# Side-chain requirements at a nanobody interface with peptidase S24

The target was an S24 peptidase from *Escherichia*, possibly a single domain of the full protein. Its binding site combined hydrophobic β-strand residues with the loops around them.

Target sequence: MKNSSITSCVQLVGEIPANTFAVVLESDSMSTSGGGVSIPNGSTVFVAPDRTAQPGNIVLALPKGTTTPVIRKLEIEGPDILLVPTNPRYPSIMLDDLSCILGVCFKIQQDI

Starting nanobody sequence: EVQLVESGGGLVQAGGSLRLSCAASGFTLPILLMDWYRQAPGKQRVVVASIRLNGDASYSNSVKGRFTISRDNAKNTVYLQMNSLKPEDTAVYYCAATTVLRTGRADVYWGQGTQVTVSS

The two are predicted to dock like this:
Amino acid sequence: MKNSSITSCVQLVGEIPANTFAVVLESDSMSTSGGGVSIPNGSTVFVAPDRTAQPGNIVLALPKGTTTPVIRKLEIEGPDILLVPTNPRYPSIMLDDLSCILGVCFKIQQDI
Amino acid sequence: EVQLVESGGGLVQAGGSLRLSCAASGFTLPILLMDWYRQAPGKQRVVVASIRLNGDASYSNSVKGRFTISRDNAKNTVYLQMNSLKPEDTAVYYCAATTVLRTGRADVYWGQGTQVTVSS
Repeated sequence: MKNSSITSCVQLVGEIPANTFAVVLESDSMSTSGGGVSIPNGSTVFVAPDRTAQPGNIVLALPKGTTTPVIRKLEIEGPDILLVPTNPRYPSIMLDDLSCILGVCFKIQQDI
Repeated sequence: EVQLVESGGGLVQAGGSLRLSCAASGFTLPILLMDWYRQAPGKQRVVVASIRLNGDASYSNSVKGRFTISRDNAKNTVYLQMNSLKPEDTAVYYCAATTVLRTGRADVYWGQGTQVTVSS
């Protein structure tokens, strides 16, 4: 299977959100075999800082008092704002507000 | 060299207004988040307002409705318009900027701070 640079380049050029940047996820916190979103350790994750985060989005966030951003699913349950991993071995993080969200993740890419 | 330089602080009477500025220079990565913090004497530094690259802003409850954060991405400058100032707003105000490296690590940069004093 080919993750052709031409196909990826066209998608990146034609449909890339403004100010998109990429980070490498060095964690299995978003790895799962249980259906839904799975982001393998080592994936390049494309992040749109100009998108407003909505419940259900995968986000890049820097919780206050930390130096390593996390990639998590944003869930809002009543007054509670949660950053939820897809890997149940990792804890959810409760946020006071949405200010620590740095952008919405919208695409992953892996090299083989 | 990365720098954040705050300006616009000073002495003002209660009910007055000030506009703080924070000019960012030397950044080679997008500044994803800019914050204003404040620190009153003997107290911990607390966030007052935040603005994301897309312009989405958030405020602490103590300043909501009185303060407005804005940013000019072309100038890499963030502003804090402070209206209806109270003596409780007296503090050193700090600008902070957050970038993220491709490795996934965040860097947070701080200015030197600007004094705001609100007399009753």

Residues are numbered sequentially along each chain, not by an antibody scheme. All structures and outcomes were computed rather than measured, and real binding may differ.

In the starting model, the nanobody's CDR1 lay against target F21, P49 and L102, while CDR2 met target N19 and the stretch from P49 to T52. CDR3 covered target F21, L60, L62 and P69 and made backbone hydrogen bonds with V24 and T67. Each candidate was built on the best design so far, the incumbent, and compared with it.

## The CDR1 patch and the CDR3 backbone

The CDR1 substitution L32Y was predicted to weaken binding. The leucine had rested against target F21, P49 and L102, whereas the tyrosine variant could not be placed reliably. A rigid phenol ring may have been too bulky for this hydrophobic patch.

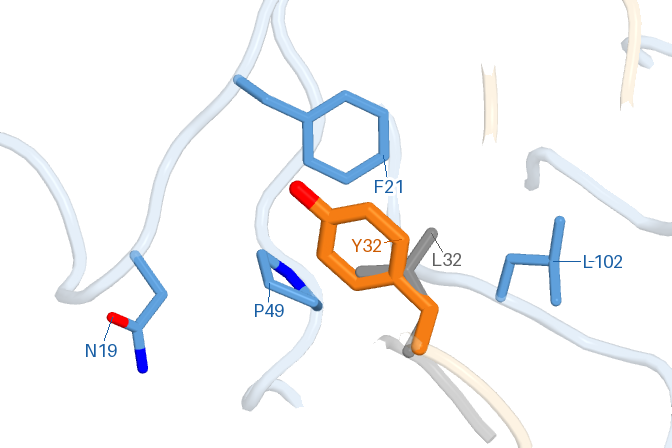
L32Y is shown with target N19, F21, P49 and L102, with the old side chain in gray, the new one in orange and target residues in blue. Each close-up shows one of several predicted models, with close polar atoms joined by dashes; the text follows the consensus of the predictions, so the two can differ.

At the neighbouring position, L33E came out far behind in the prediction. Binder L33 had contacted target L102, and with glutamate no dependable complex emerged. The cost of bringing a charge against a nonpolar surface was a plausible cause.

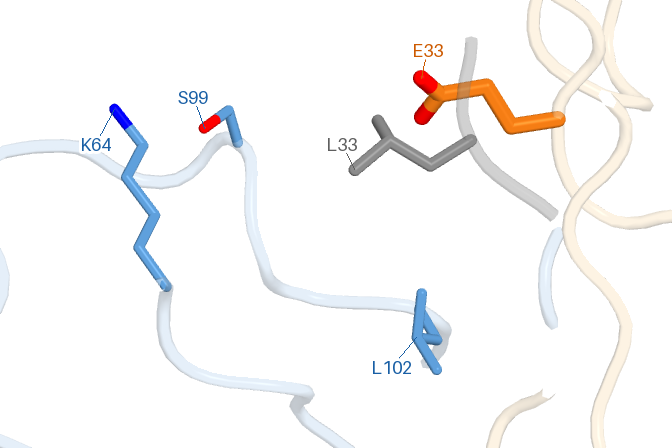
L33E is shown with target K64, S99 and L102.

In CDR3, R105G was predicted to boost binding greatly, and this candidate became the incumbent. Neither arginine nor glycine did more than graze target T67 and P69, but the nanobody shifted. Binder P30 now met target F21, V100 met target V23, and L101 formed a backbone hydrogen bond with target V24. CDR2 gave up its contact with target N19 and its hydrogen bonds to D50 and T52. The benefit therefore seemed indirect: glycine's flexibility, or the removal of a large charged group, may have let CDR3 settle along the target strand.

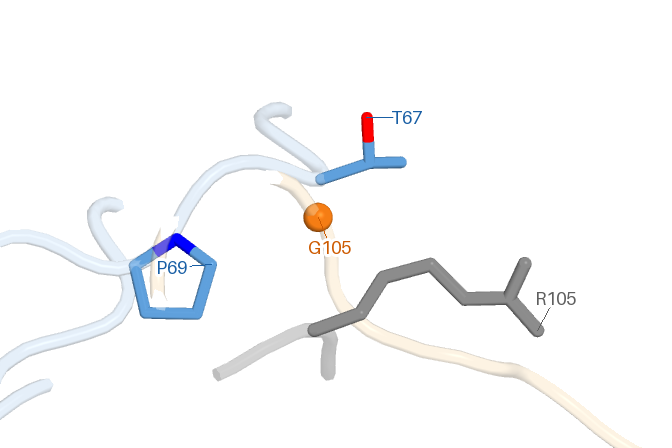
R105G is shown with target T67 and P69.

## CDR3 along the target strand

On this background, V100I was predicted to be strongly deleterious. Valine had sat against target V23 and P69, whereas isoleucine met F21 in a displaced complex. New contacts formed with target P49, S99 and N19, but binder L101 lost its bond to target V24, and binder P30 and R102 no longer packed against F21 and E26, respectively. In this setting, an extra methylene group appeared enough to unseat the loop.

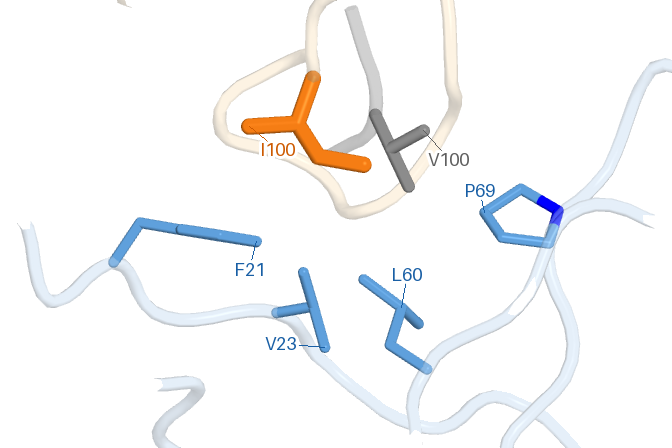
V100I is shown with target F21, V23, L60 and P69.

The prediction put L101Y far behind the incumbent. The backbone bond to target V24 disappeared, and the tyrosine only brushed target M1 and V23. The nanobody moved, gaining a salt bridge from its D35 to target K64 while losing packing at target F21, V23 and E26. Although the original bond involved only the main chain, the side chain probably determined whether that main chain could approach.

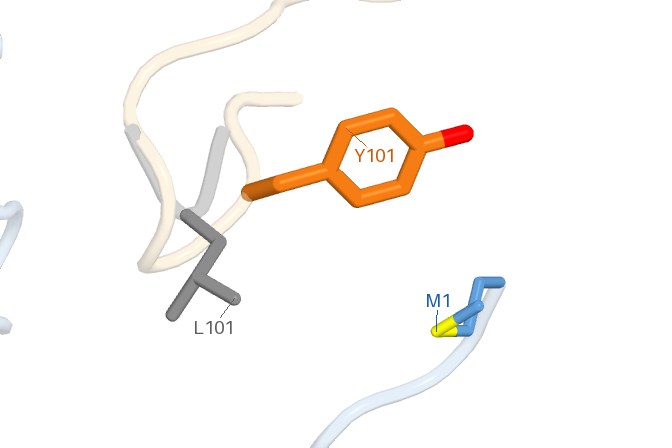
L101Y is shown with target M1.

## The surface around target F21 and L102

In CDR1, L32P was predicted to diminish binding sharply. The incumbent's leucine touched target F21 and L102, but the proline variant had no well-defined placement. Proline reaches less far and constrains the backbone, and either property could have disturbed the loop.

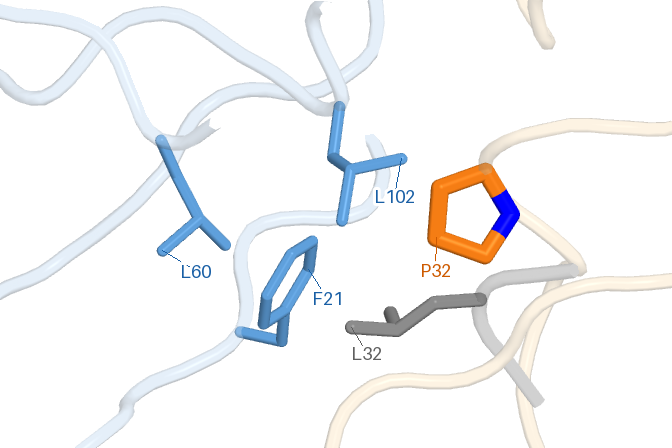
L32P is shown with target F21, L60 and L102.

L32H was predicted to be neutral and was not carried forward. Histidine kept the contact with target F21 but not L102. Elsewhere, binder P30 left F21 and binder T103 gained a contact with target P69. The position thus tolerated some polarity, perhaps because the imidazole ring is compact.

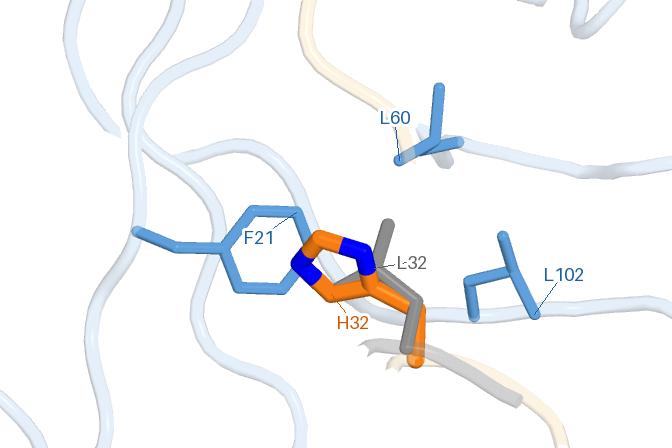
L32H is shown with target F21, L60 and L102.

The double substitution L32P+T103L came out far behind in the prediction, without a trustworthy bound arrangement. In the incumbent, T103 of CDR3 lay against target L25 and I71 and hydrogen-bonded to the backbone of V24 and E26. Leucine lacks threonine's hydroxyl, but L32P alone had already been strongly unfavourable, so the effect of T103L could not be separated.

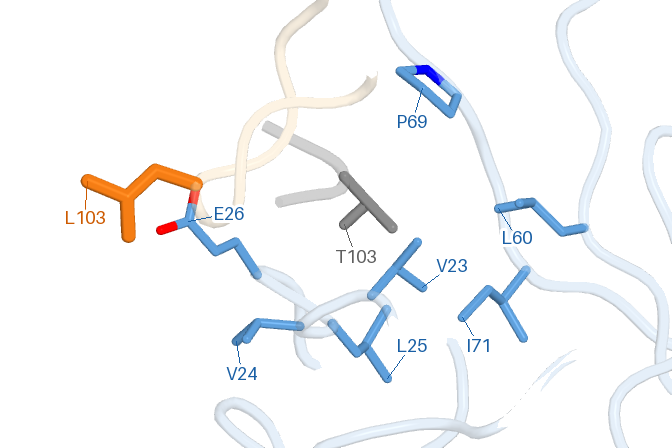
T103L is shown with the variant laid onto the earlier design's pose, among target V23, V24, L25, E26, L60, P69 and I71.

In CDR2, R52T was predicted to weaken binding substantially. Arginine had hydrogen-bonded to the backbone of target S99 and leaned on L102, whereas threonine merely rested against S99. The nanobody shifted toward target N19, P49 and T52, and CDR3 lost contacts with target V23, V24 and E26. Arginine's long reach may have helped to fix the orientation of the whole domain.

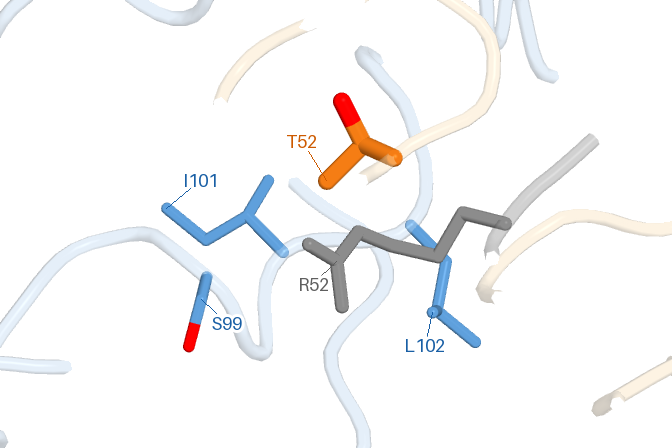
R52T is shown with target S99, I101 and L102.

## Nonpolar contacts of CDR3 and CDR1

The candidate carrying V100D fell far behind in the prediction. Valine had occupied a nonpolar spot between target V23 and P69, and the aspartate variant could not be positioned with confidence. Burying a carboxylate there would probably have cost hydration with little in return.

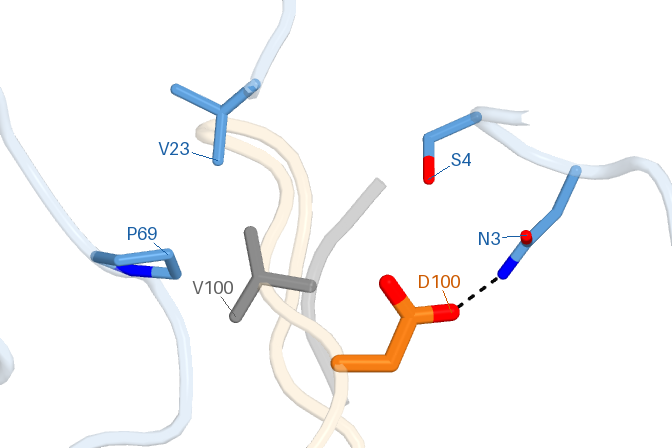
V100D is shown with target N3, S4, V23 and P69.

L32F was predicted to be highly deleterious. Leucine's contacts with target F21 and L102 gave way to an uncertain placement. Together with the tyrosine and histidine results, this suggested that size and shape mattered more than hydrophobicity at binder position 32, since neither six-membered ring was accommodated.

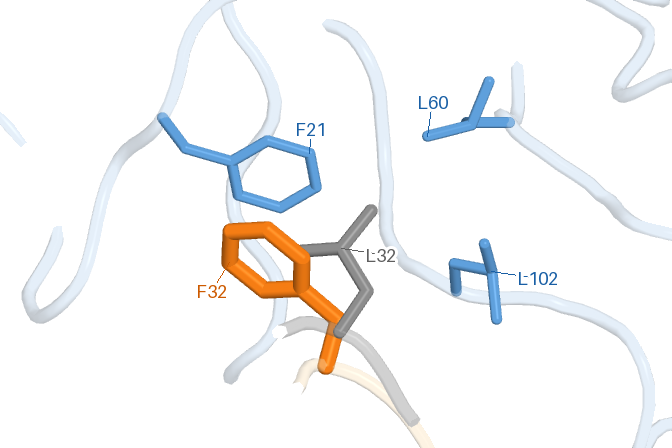
L32F is shown with target F21, L60 and L102.

## CDR3 around target E26

A large loss of binding was predicted for R102L. Arginine had lain against target E26 and formed a salt bridge with it, while leucine only skimmed target A22, V23 and V24. In the rearranged complex, binder D35 paired with target K64, but binder V100 lost V23 and P69, and P30 lost F21. The charge pair with E26 had probably helped to anchor CDR3.

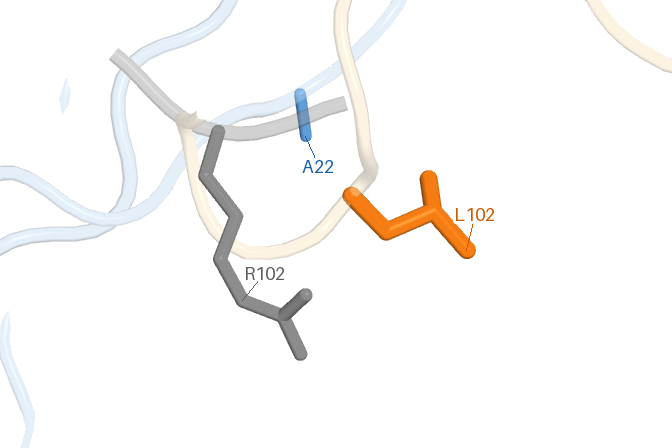
R102L is shown near target A22, with the old binder laid onto the new pose.

G104Q came out level in the prediction, leaving the incumbent in place. Glycine had made only marginal contact with target E26 and T68. Glutamine packed against E26, but that added contact brought no evident gain.

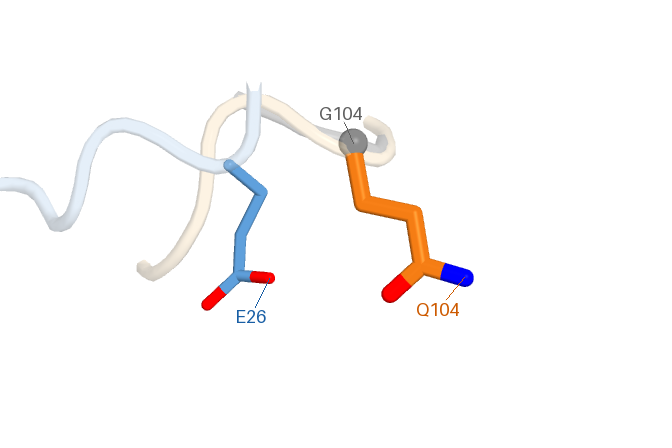
G104Q is shown with target E26.

G104S was predicted to be beneficial and was retained. Serine both packed against target E26 and hydrogen-bonded to it. Because glutamine had supplied packing alone, the hydrogen bond was the likelier source of the gain. A short hydroxyl side chain can engage a carboxylate while giving up little freedom of movement.

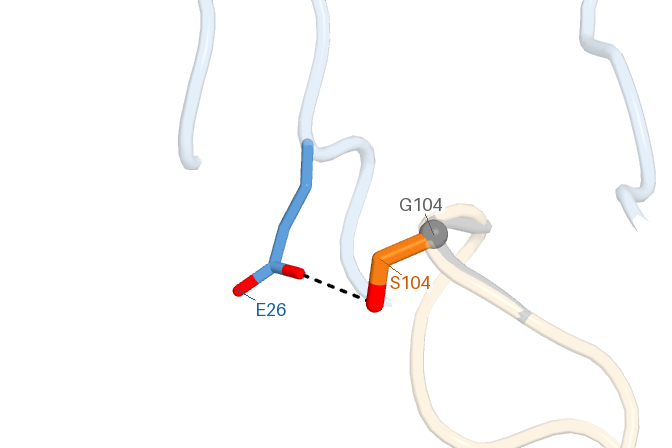
G104S is shown with target E26.

## CDR2 and the flanks of CDR3

R52D was predicted to diminish binding severely. In the new incumbent, the arginine hydrogen-bonded to the backbone of target L98, S99 and I101, whereas the aspartate variant yielded no reliable complex. Like threonine, aspartate is short, and it also cannot donate side-chain hydrogen bonds to carbonyls. Both results pointed to a need for a long donor.

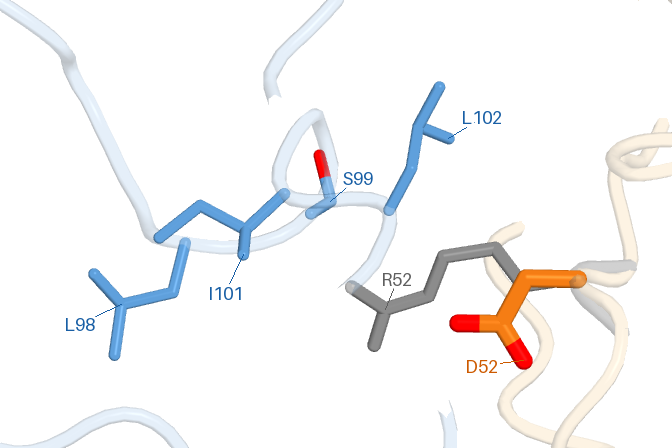
R52D is shown with the variant laid onto the earlier design's pose, beside target L98, S99, I101 and L102.

Near the base of CDR3, T98M came out behind in the prediction. Methionine reached target L62, which threonine had scarcely touched, but binder A106 lost its own contact with L62 and binder L32 lost target L102. The longer side chain seemed to displace existing packing.

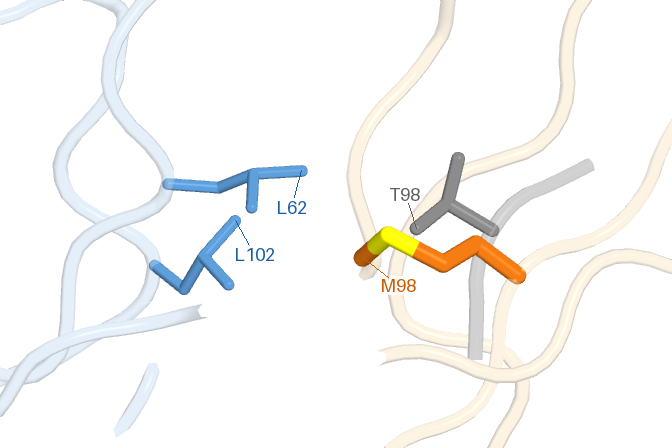
T98M is shown with target L62 and L102.

The combination N54S+V100I was predicted to strengthen binding and became the incumbent. In CDR2, asparagine had hydrogen-bonded to the backbone of target P49 and lain against D50, while serine made little contact with either. Binder I100 kept valine's contacts with target V23 and P69, and binder R52 gained packing on target L102. V100I had been strongly unfavourable before G104S and N54S were present. A looser CDR2 or a better-anchored CDR3 may have allowed isoleucine to fit, but neither member of the pair could be credited individually.

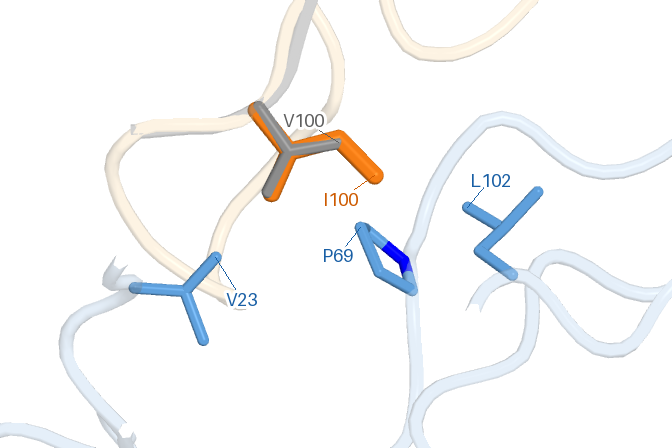
V100I is shown with target V23, P69 and L102.

G105K left predicted binding essentially unchanged and was not adopted. Lysine, like glycine, stayed at the fringe of target T67 and P69. Its tolerance argued against a strict need for glycine, or a simple penalty on positive charge, in this background. The local contacts did not explain why replacing arginine had mattered so much earlier.

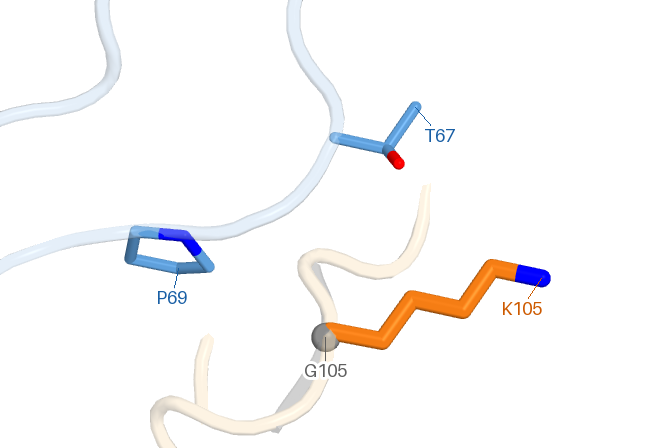
G105K is shown with target T67 and P69.

A106Y was predicted to be deleterious. Alanine had fitted against target L62 and P69 while making a backbone hydrogen bond with T67. Tyrosine kept that packing and extended it to T67, but the bond was lost, possibly because the ring held the main chains apart.

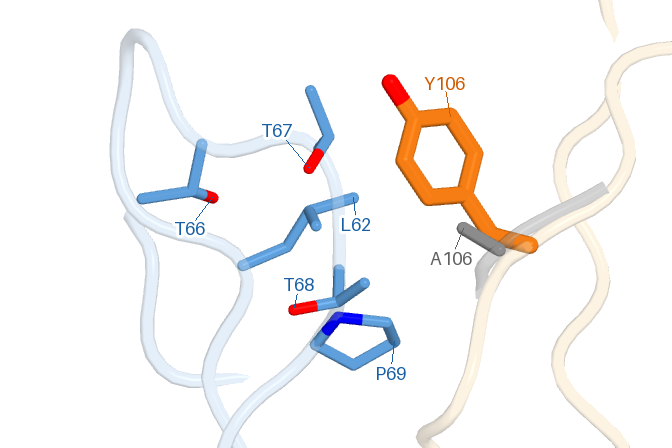
A106Y is shown with target L62, T66, T67, T68 and P69.

## The interface as a whole

The best design carried N54S+V100I+G104S+R105G. It came out far ahead of the starting nanobody in the prediction, and its interface was modelled with confidence.

Final sequence: EVQLVESGGGLVQAGGSLRLSCAASGFTLPILLMDWYRQAPGKQRVVVASIRLSGDASYSNSVKGRFTISRDNAKNTVYLQMNSLKPEDTAVYYCAATTILRTSGADVYWGQGTQVTVSS

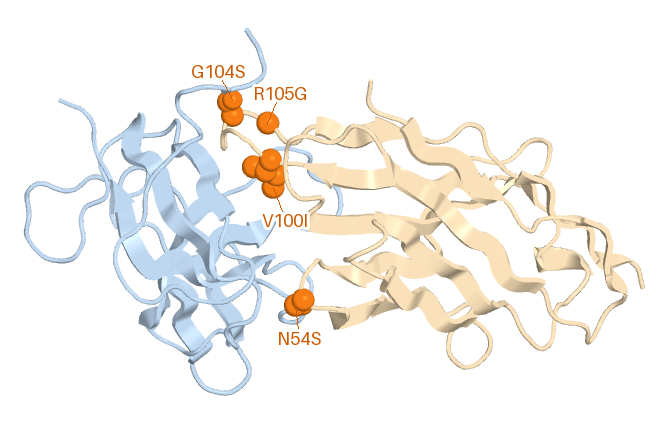
The whole final complex is shown with the target in pale blue, the binder in pale orange and the side chains that differ from the start as orange spheres.

The predictions favoured a binder whose CDR3 ran along target residues 23 to 26. Binder L101 and T103 paired with the backbone of target V24, while target E26 received a salt bridge from R102 and a hydrogen bond from S104. Binder position 100 called for a branched aliphatic side chain against target V23 and P69, although isoleucine suited only one of the backgrounds tried. A small residue at 106 preserved the backbone bond to target T67. At 105, glycine was preferred to the original arginine, and lysine was later tolerated.

Outside CDR3, the favoured binder placed P30 on target F21, a moderately sized leucine or histidine at position 32, and arginine at 52 to reach the backbone of target L98, S99 and I101. Position 54 needed little contact. The predictions argued against acidic residues at binder positions 33, 52 and 100, against proline at 32, and against shortening either R52 or R102. They also disfavoured large aromatic rings at 32, 101 and 106 and methionine at 98, even where the added bulk made new contacts.